# Side-chain swaps in a minibinder against a STAS/SEC14 domain protein

The target is a bacterial STAS/SEC14 domain-containing protein, possibly just one domain of it.

Target sequence: MKFEEHGIFEVKVEGRLLLVEATGPFNEELINQYQSALKSCINTLQGSSWNQVITLHDMSLFTPEAEQALTHSLIERHNKGLESCGVVIGDVNCKALVSAQMSRCYQKANVKHKYFTTLEEAKAWLG

Starting binder sequence: SEEEEDEELERQLRALPREFQIMVRLAVGEAQRKGLSPAVVRRKKRRAIRFFRRQLREAEEANQ

Predicted structure:
């Protein structure tokens, strides 16, 4: 799914793992569309616990409205079985601020999270 | 006045790092496309500017 004035999200399921590639920047509309695109993935995964890996690219900053929307999306995913999220943050603009934004969202949603530089490390952490 | 507030907000916006200017304009454009009133758009612009100014200040204080 691609939107020319803001970033994109690409999603797939591999077993009990939701894999997401995310390219910033992120506004509220994009987060809402991401949540809608996740519906079938969540339906497949819910019923038992599952995990996520998200790989961030480019300018992965969130508007204030997007940060709030991401928090609400994560609360829903946690209620439907999401336990932990590995965040791959390698070559991303403003890493410290992006990490602060995402950590606030995960903490408010009670989703466990950890940061990595590679997808392989994140997958290993989740088992 | 509304004109004075708009000029002040634009001054504050232009004082931000380029990435944050992009993010503020992204939020403002979103509100405008939703057809929100000029007063609501102005309020969202102010919030976005303050949001990113606070994060920049906190990052600089942590590095001291």
């Amino acid at each position: 799914m691609k939107f020319e004035e803001h970033g994109i999200f690409e999603v797939k399921v591999e077993g009990r793992l939701l894999l997401v590639e995310a390219t910033g920047p992120f506004n509220e509309e994009l987060i809402n569309q991401y949540q809608s695109a996740l519906k079938s993935c969540i339906n497949t995964l819910q019923g038992s616990s599952w995990n996520q890996v998200i790989t961030l690219h480019d300018m992965s900053l969130f508007t204030p409205e997007a940060e709030q929307a991401l928090t609400h999306s994560l609360i829903e995913r946690h209620n439907k079985g999401l336990e932990s999220c590995g965040v791959v943050i390698g070559d991303v603009n403003c890493k410290a601020l992006v990490s602060a934004q995402m950590s606030r969202c995960y903490q408010k949603a009670n989703v466990k999270h950890k940061y990595f530089t590679t997808l392989e490390e994140a997958k290993a952490w989740l088992g | 006045s509304e004109e004075e507030e708009d000029e002040e907000l634009e001054r504050q916006l232009r004082a931000l790092p380029r990435e944050f200017q992009i993010m503020v304009r992204l939020a403002v454009g979103e509100a405008q496309r939703k057809g929100l009133s000029p007063a609501v758009v102005r309020r969202k612009k102010r919030r976005a500017i303050r949001f990113f100014r606070r994060q920049l200040r906190e990052a600089e204080e942590a590095n001291q």

Nothing here is measured experimentally; all structures and binding effects are computational predictions.

## Methionine 23 to isoleucine

Does changing the binder's methionine 23 to isoleucine make it a weaker binder?

Result: Yes, it is predicted to be far weaker, so the starting design remains the running best.

From the binder's second helix, Met23 reaches the target's Pro25, Met59, Leu61, Phe62 and Thr63. The shorter, branched isoleucine keeps only the last three, and binder Ala48 loses touch with target Pro64. Reduced reach may matter in this setting.

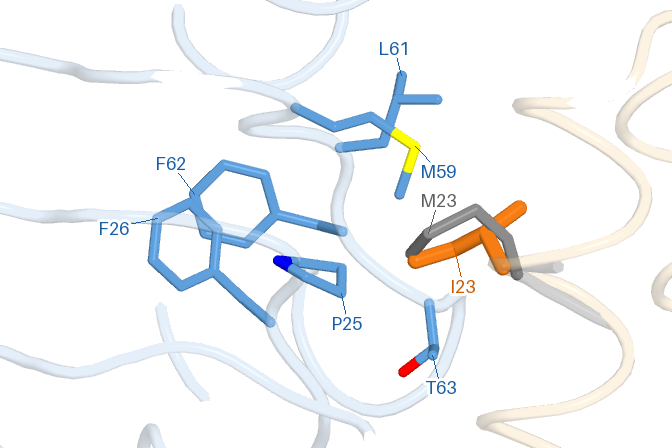
Methionine 23 (gray) to isoleucine (orange), with target residues in blue, including Pro25, Met59, Leu61 and Thr63. The close-ups each come from a single predicted structure, whose polar contacts are dashed; some don't hold up in repeat predictions, and the text doesn't count them.

## Glutamate 30 to tyrosine, phenylalanine 51 to leucine, glutamine 55 to serine

Are these three swaps together favourable or unfavourable for binding?

Result: Neither; the mutant looks neutral in the prediction and is set aside.

Tyr30 lies against target Glu28 and Glu29, giving up glutamate's backbone hydrogen bonds but also its like charge. In the third helix, Leu51 keeps target Pro64 and loses Glu67. Ser55 still touches target Leu97, now joined by binder Phe52. Gains and losses may cancel.

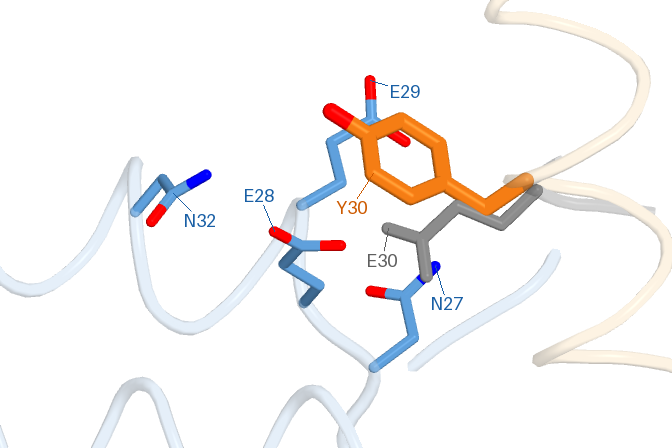
Glutamate 30 to tyrosine, beside target Asn27, Glu28 and Glu29.

## Glutamine 55 to leucine

What is the verdict on glutamine 55 to leucine?

Result: Beneficial, by prediction. This mutant becomes the running best.

Gln55 rests on the target's Leu97. Leucine keeps that contact and adds Gln101, while binder Glu30 gains a hydrogen bond to target Asn27. A nonpolar side chain plausibly suits Leu97 better than an amide, which gives up favourable contact with water when covered.

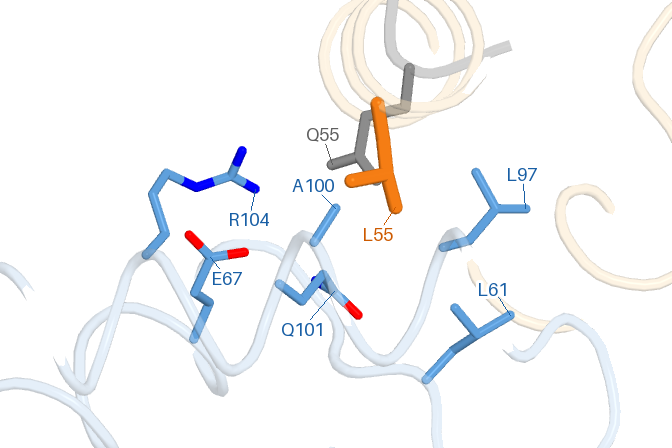
Glutamine 55 to leucine, near target Leu97 and Gln101.

## Methionine 23 to isoleucine, alongside Leu55

With Leu55 in place, does methionine 23 to isoleucine make the binder less sticky toward the target?

Result: Yes, much less sticky in the model. The running best keeps Met23.

Isoleucine again holds target Leu61, Phe62 and Thr63 but misses Pro25. That is the only contact lost, which seems too little to explain so large a drop.

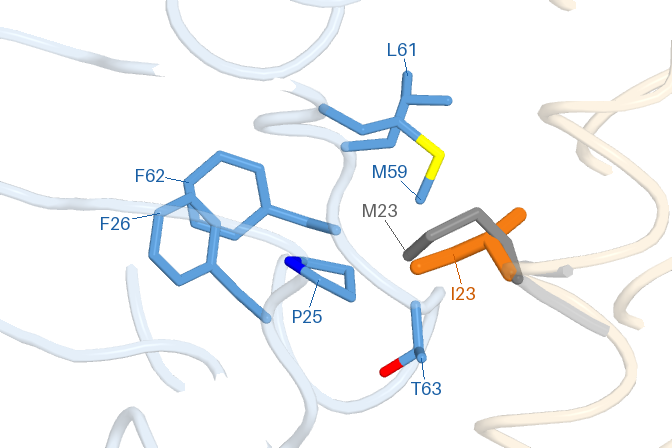
Methionine 23 to isoleucine, near target Pro25, Leu61, Phe62 and Thr63.

## Glutamate 30 to serine

Does glutamate 30 to serine give a better or a worse binder?

Result: A far worse one is predicted, and Glu30 stays.

Glu30 nestles against target Asn27 and Glu28, hydrogen bonding to Asn27 and to the backbone of Glu28 and Glu29. Serine bonds to Asn27 and Glu29 but loses the close packing. That fit, where one of the target's helices begins, apparently matters more than relieving charge repulsion.

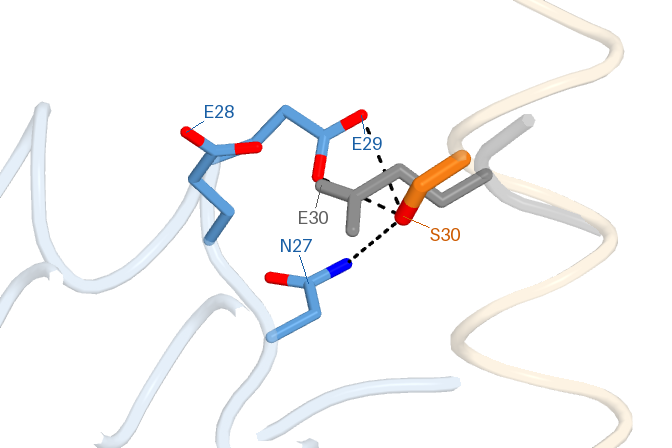
Glutamate 30 to serine, beside target Asn27, Glu28 and Glu29.

## Phenylalanine 51 to methionine

Does phenylalanine 51 to methionine weaken the binder?

Result: Not weaker, just equivalent in the prediction. Phe51 is retained.

The ring touches target Pro64 and Glu67, whereas methionine touches only Pro64. Binder Arg47 also comes to rest on Pro64, and binder Glu58 loses its salt bridge to target Arg104. Nonpolar cover for the proline may be all this position needs.

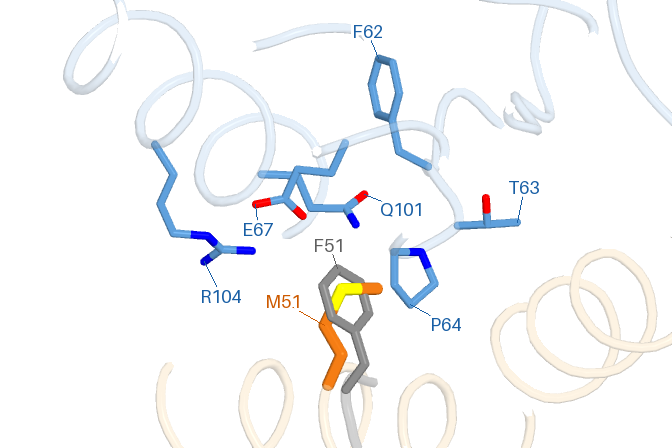
Phenylalanine 51 to methionine, near target Pro64 and Glu67.

## Arginine 47 to lysine

Is arginine 47 to lysine favourable or unfavourable?

Result: Neither; the computed effect is neutral, and the running best is unchanged.

Arg47, in the third helix, forms a salt bridge with target Glu65. Lysine keeps the charge but only grazes Pro64 and Glu65. The bridge seems dispensable, perhaps because binder Lys44 also pairs with that glutamate.

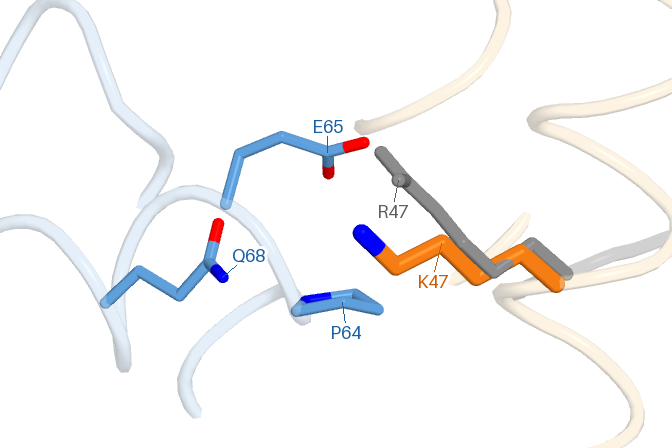
Arginine 47 to lysine, near target Pro64 and Glu65.

## Alanine 27 to methionine

What is the verdict on alanine 27 to methionine?

Result: Strongly detrimental in the prediction, so Ala27 stays.

The small methyl group of Ala27 sits against target Thr63. With methionine, the binder cannot be placed reliably, so its new contacts are unknown. A likely reading is that the long side chain has no room.

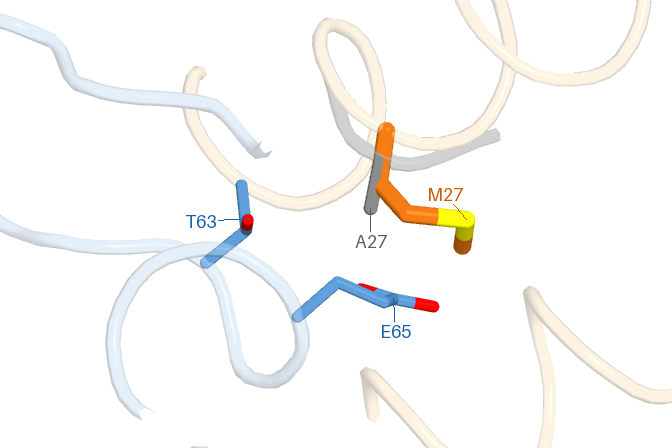
Alanine 27 to methionine, near target Thr63 and Glu65.

## Glutamate 30 to lysine

With glutamate 30 to lysine, does the binder become less sticky?

Result: Yes, it is expected to be far less sticky, and the swap is dropped.

Lysine gains a salt bridge to target Glu29 but loses glutamate's hydrogen bonds and packing. The binder's Lys34, Lys44 and Ala48 also part from the target's Glu28, Glu65 and Pro64, respectively. Opposite charge seems a poor substitute for fit. Serine and lysine both lose the packing against Glu28, which tyrosine keeps in the neutral triple mutant.

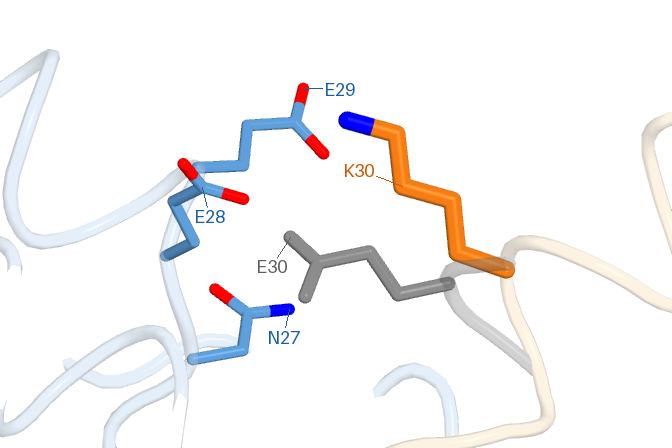
Glutamate 30 to lysine, beside target Asn27, Glu28 and Glu29.

## Leucine 36 to aspartate

Does leucine 36 to aspartate make a better or a worse binder?

Result: Neither; predicted binding stays comparable, and Leu36 is kept.

Position 36 lies in a binder loop, and neither side chain makes lasting contact with the target, which probably explains the tolerance. Elsewhere, binder Phe51 gains contact with target Gln101, and binder Lys44 loses its bridge to Glu65.

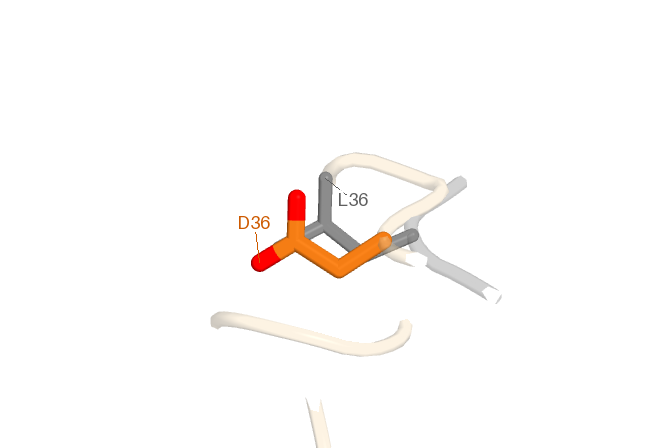
Leucine 36 to aspartate, with no target residue near enough to draw.

## Alanine 27 to valine

Is the binder weaker after changing alanine 27 to valine?

Result: Yes, the model gives a weaker binder. Ala27 remains.

Valine still meets target Thr63, but binder Glu30 loses its hydrogen bond to Asn27, and binder Ala48 leaves Pro64. Even this modest extra bulk appears to nudge the binder out of its seat.

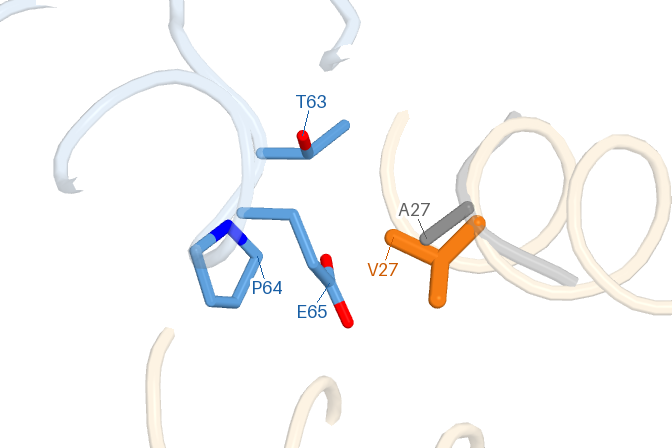
Alanine 27 to valine, near target Thr63, Pro64 and Glu65.

## Leucine 26 to lysine

Is leucine 26 to lysine favourable or unfavourable?

Result: Highly unfavourable, by prediction, and it is not carried forward.

Leu26, in the second helix, fits among the target's His6, Pro25, Asn27 and Thr63. The lysine mutant yields no trustworthy bound arrangement. Putting a charge into this closely packed spot is probably costly.

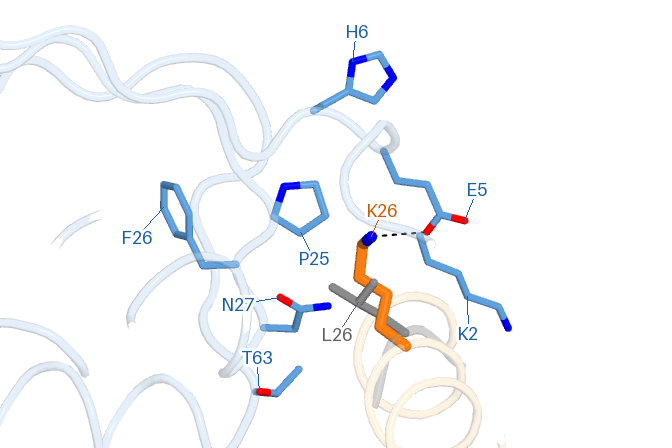
Leucine 26 to lysine, among target His6, Pro25, Asn27 and Thr63.

## Glutamate 58 to glycine

What is the verdict on glutamate 58 to glycine?

Result: Detrimental in the calculation, so Glu58 stays.

Glu58 forms a salt bridge with target Arg104, while glycine makes no persistent contact. Yet the Met51 mutant loses the same bridge without a net penalty, so glycine's tendency to loosen a helix may share the blame.

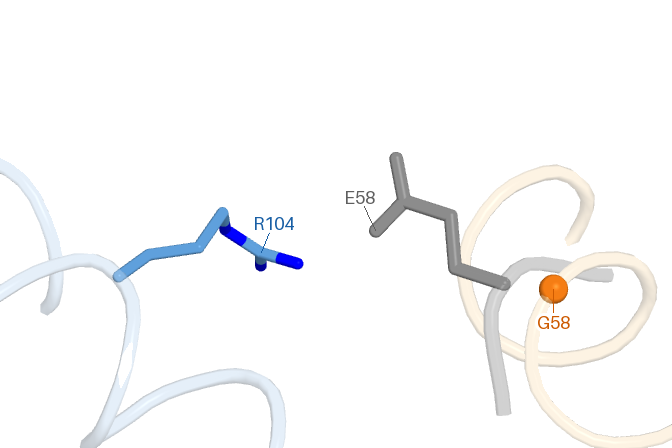
Glutamate 58 to glycine, near target Arg104.

## Arginine 18 to glutamate, methionine 23 to isoleucine, alanine 59 to valine

With these three swaps, does the binder become less sticky?

Result: No, it is predicted to become stickier. All three enter the running best.

Position 18, in the second helix, has no stable target contact before or after. Ile23 again lacks target Pro25. Val59, in the third helix, keeps alanine's contact with target Leu97 and adds Ala96.

The extra nonpolar contact may help, as may the altered charge, but no single swap can take the credit. The contacts do not explain why Ile23, so costly alone, is accommodated here.

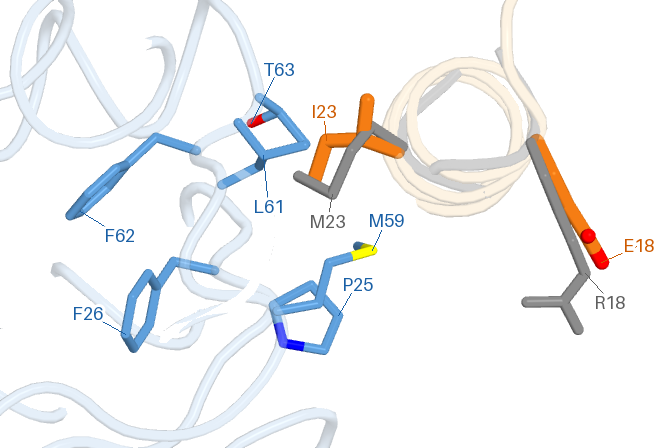
Methionine 23 to isoleucine and arginine 18 to glutamate, with target Pro25, Leu61, Phe62 and Thr63.

## Alanine 27 to leucine

Does alanine 27 to leucine produce a better or a worse binder?

Result: A much worse one, as modelled. The running best keeps Ala27.

Where alanine fits against target Thr63, leucine leaves the binder without a dependable placement. Together with valine and methionine, this suggests a strict size limit.

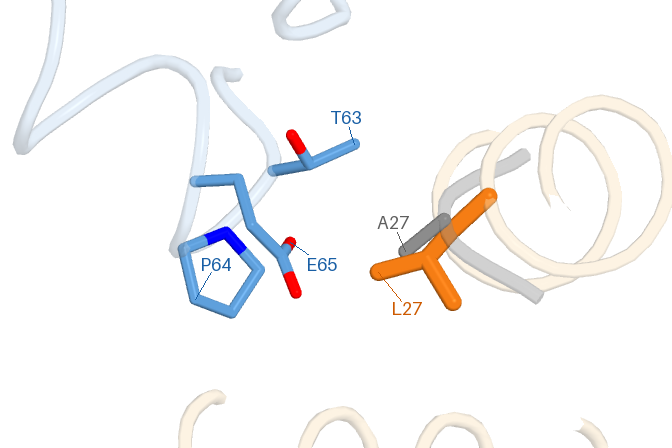
Alanine 27 to leucine, near target Thr63, Pro64 and Glu65.

## Phenylalanine 20 to leucine

Does phenylalanine 20 to leucine weaken the binder?

Result: Not weaker; predicted to be stronger, in fact. This mutant is the new running best.

From the second helix, both side chains touch target Leu61 and Leu97, so the contacts alone do not explain the gain. The smaller leucine may settle more comfortably against them than a rigid ring.

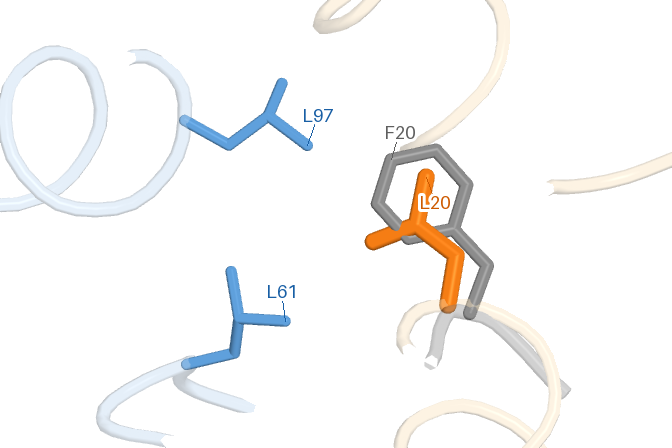
Phenylalanine 20 to leucine, beside target Leu61 and Leu97.

## Leucine 26 to histidine

Is leucine 26 to histidine favourable or unfavourable?

Result: Very unfavourable in the prediction, and Leu26 stays.

Histidine keeps target Pro25 and Asn27 but loses His6 and Thr63, and binder Glu30 loses its hydrogen bond to Asn27. Like lysine, the flat, polar ring seems ill suited to a space that leucine fills well.

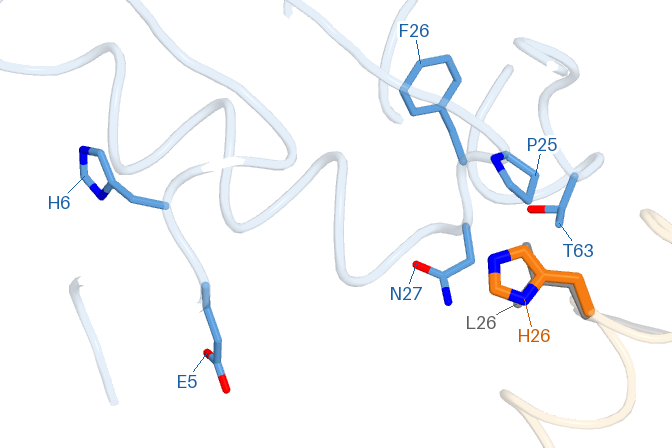
Leucine 26 to histidine, among target His6, Pro25, Asn27 and Thr63.

## Isoleucine 23 to alanine

What is the verdict on isoleucine 23 to alanine?

Result: Neutral, by prediction. The running best keeps Ile23.

Isoleucine lies against target Leu61, Phe62 and Thr63, while alanine merely brushes Leu61 and Thr63. Bulk here appears unnecessary in this background, so reach alone cannot account for the behaviour of position 23.

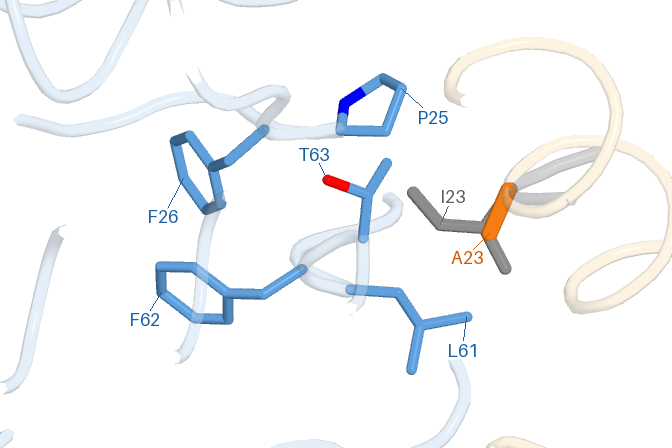
Isoleucine 23 to alanine, near target Leu61, Phe62 and Thr63.

## The best design overall

The best design carries arginine 18 to glutamate, phenylalanine 20 to leucine, methionine 23 to isoleucine, glutamine 55 to leucine and alanine 59 to valine. It is predicted to bind far better than the start, with a confidently modelled interface.

Final binder sequence: SEEEEDEELERQLRALPEELQIIVRLAVGEAQRKGLSPAVVRRKKRRAIRFFRRLLREVEEANQ

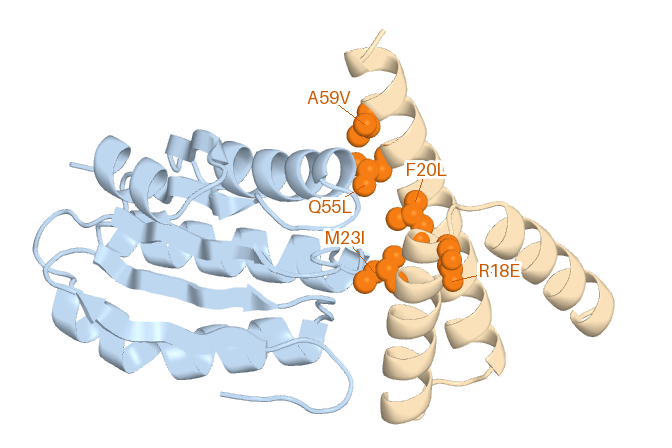
The final complex, with the target pale blue, the binder pale orange and side chains that differ from the start as orange spheres.

## What this target wants from a binder

The predictions favor a close fit along the binder's second helix. Position 26 prefers leucine, among target His6, Pro25, Asn27 and Thr63. Position 27 prefers a tiny alanine against Thr63. Glutamate at 30 suits the target's Asn27 to Glu29 stretch despite the like charge, apparently through packing and hydrogen bonds.

They also favor aliphatic side chains around target Leu97: leucine at binder positions 20 and 55, and possibly valine at 59, which is tested only in combination. Binder position 51 accepts phenylalanine or methionine over target Pro64, and Glu58 is worth keeping opposite target Arg104. Positions 36 and 47 tolerate the swaps tried.

The changes to avoid, by these predictions, are added bulk at 27, lysine or histidine at 26, serine or lysine at 30, and glycine at 58. Position 23 depends on the rest of the binder, so any swap there needs checking in the design that will carry it.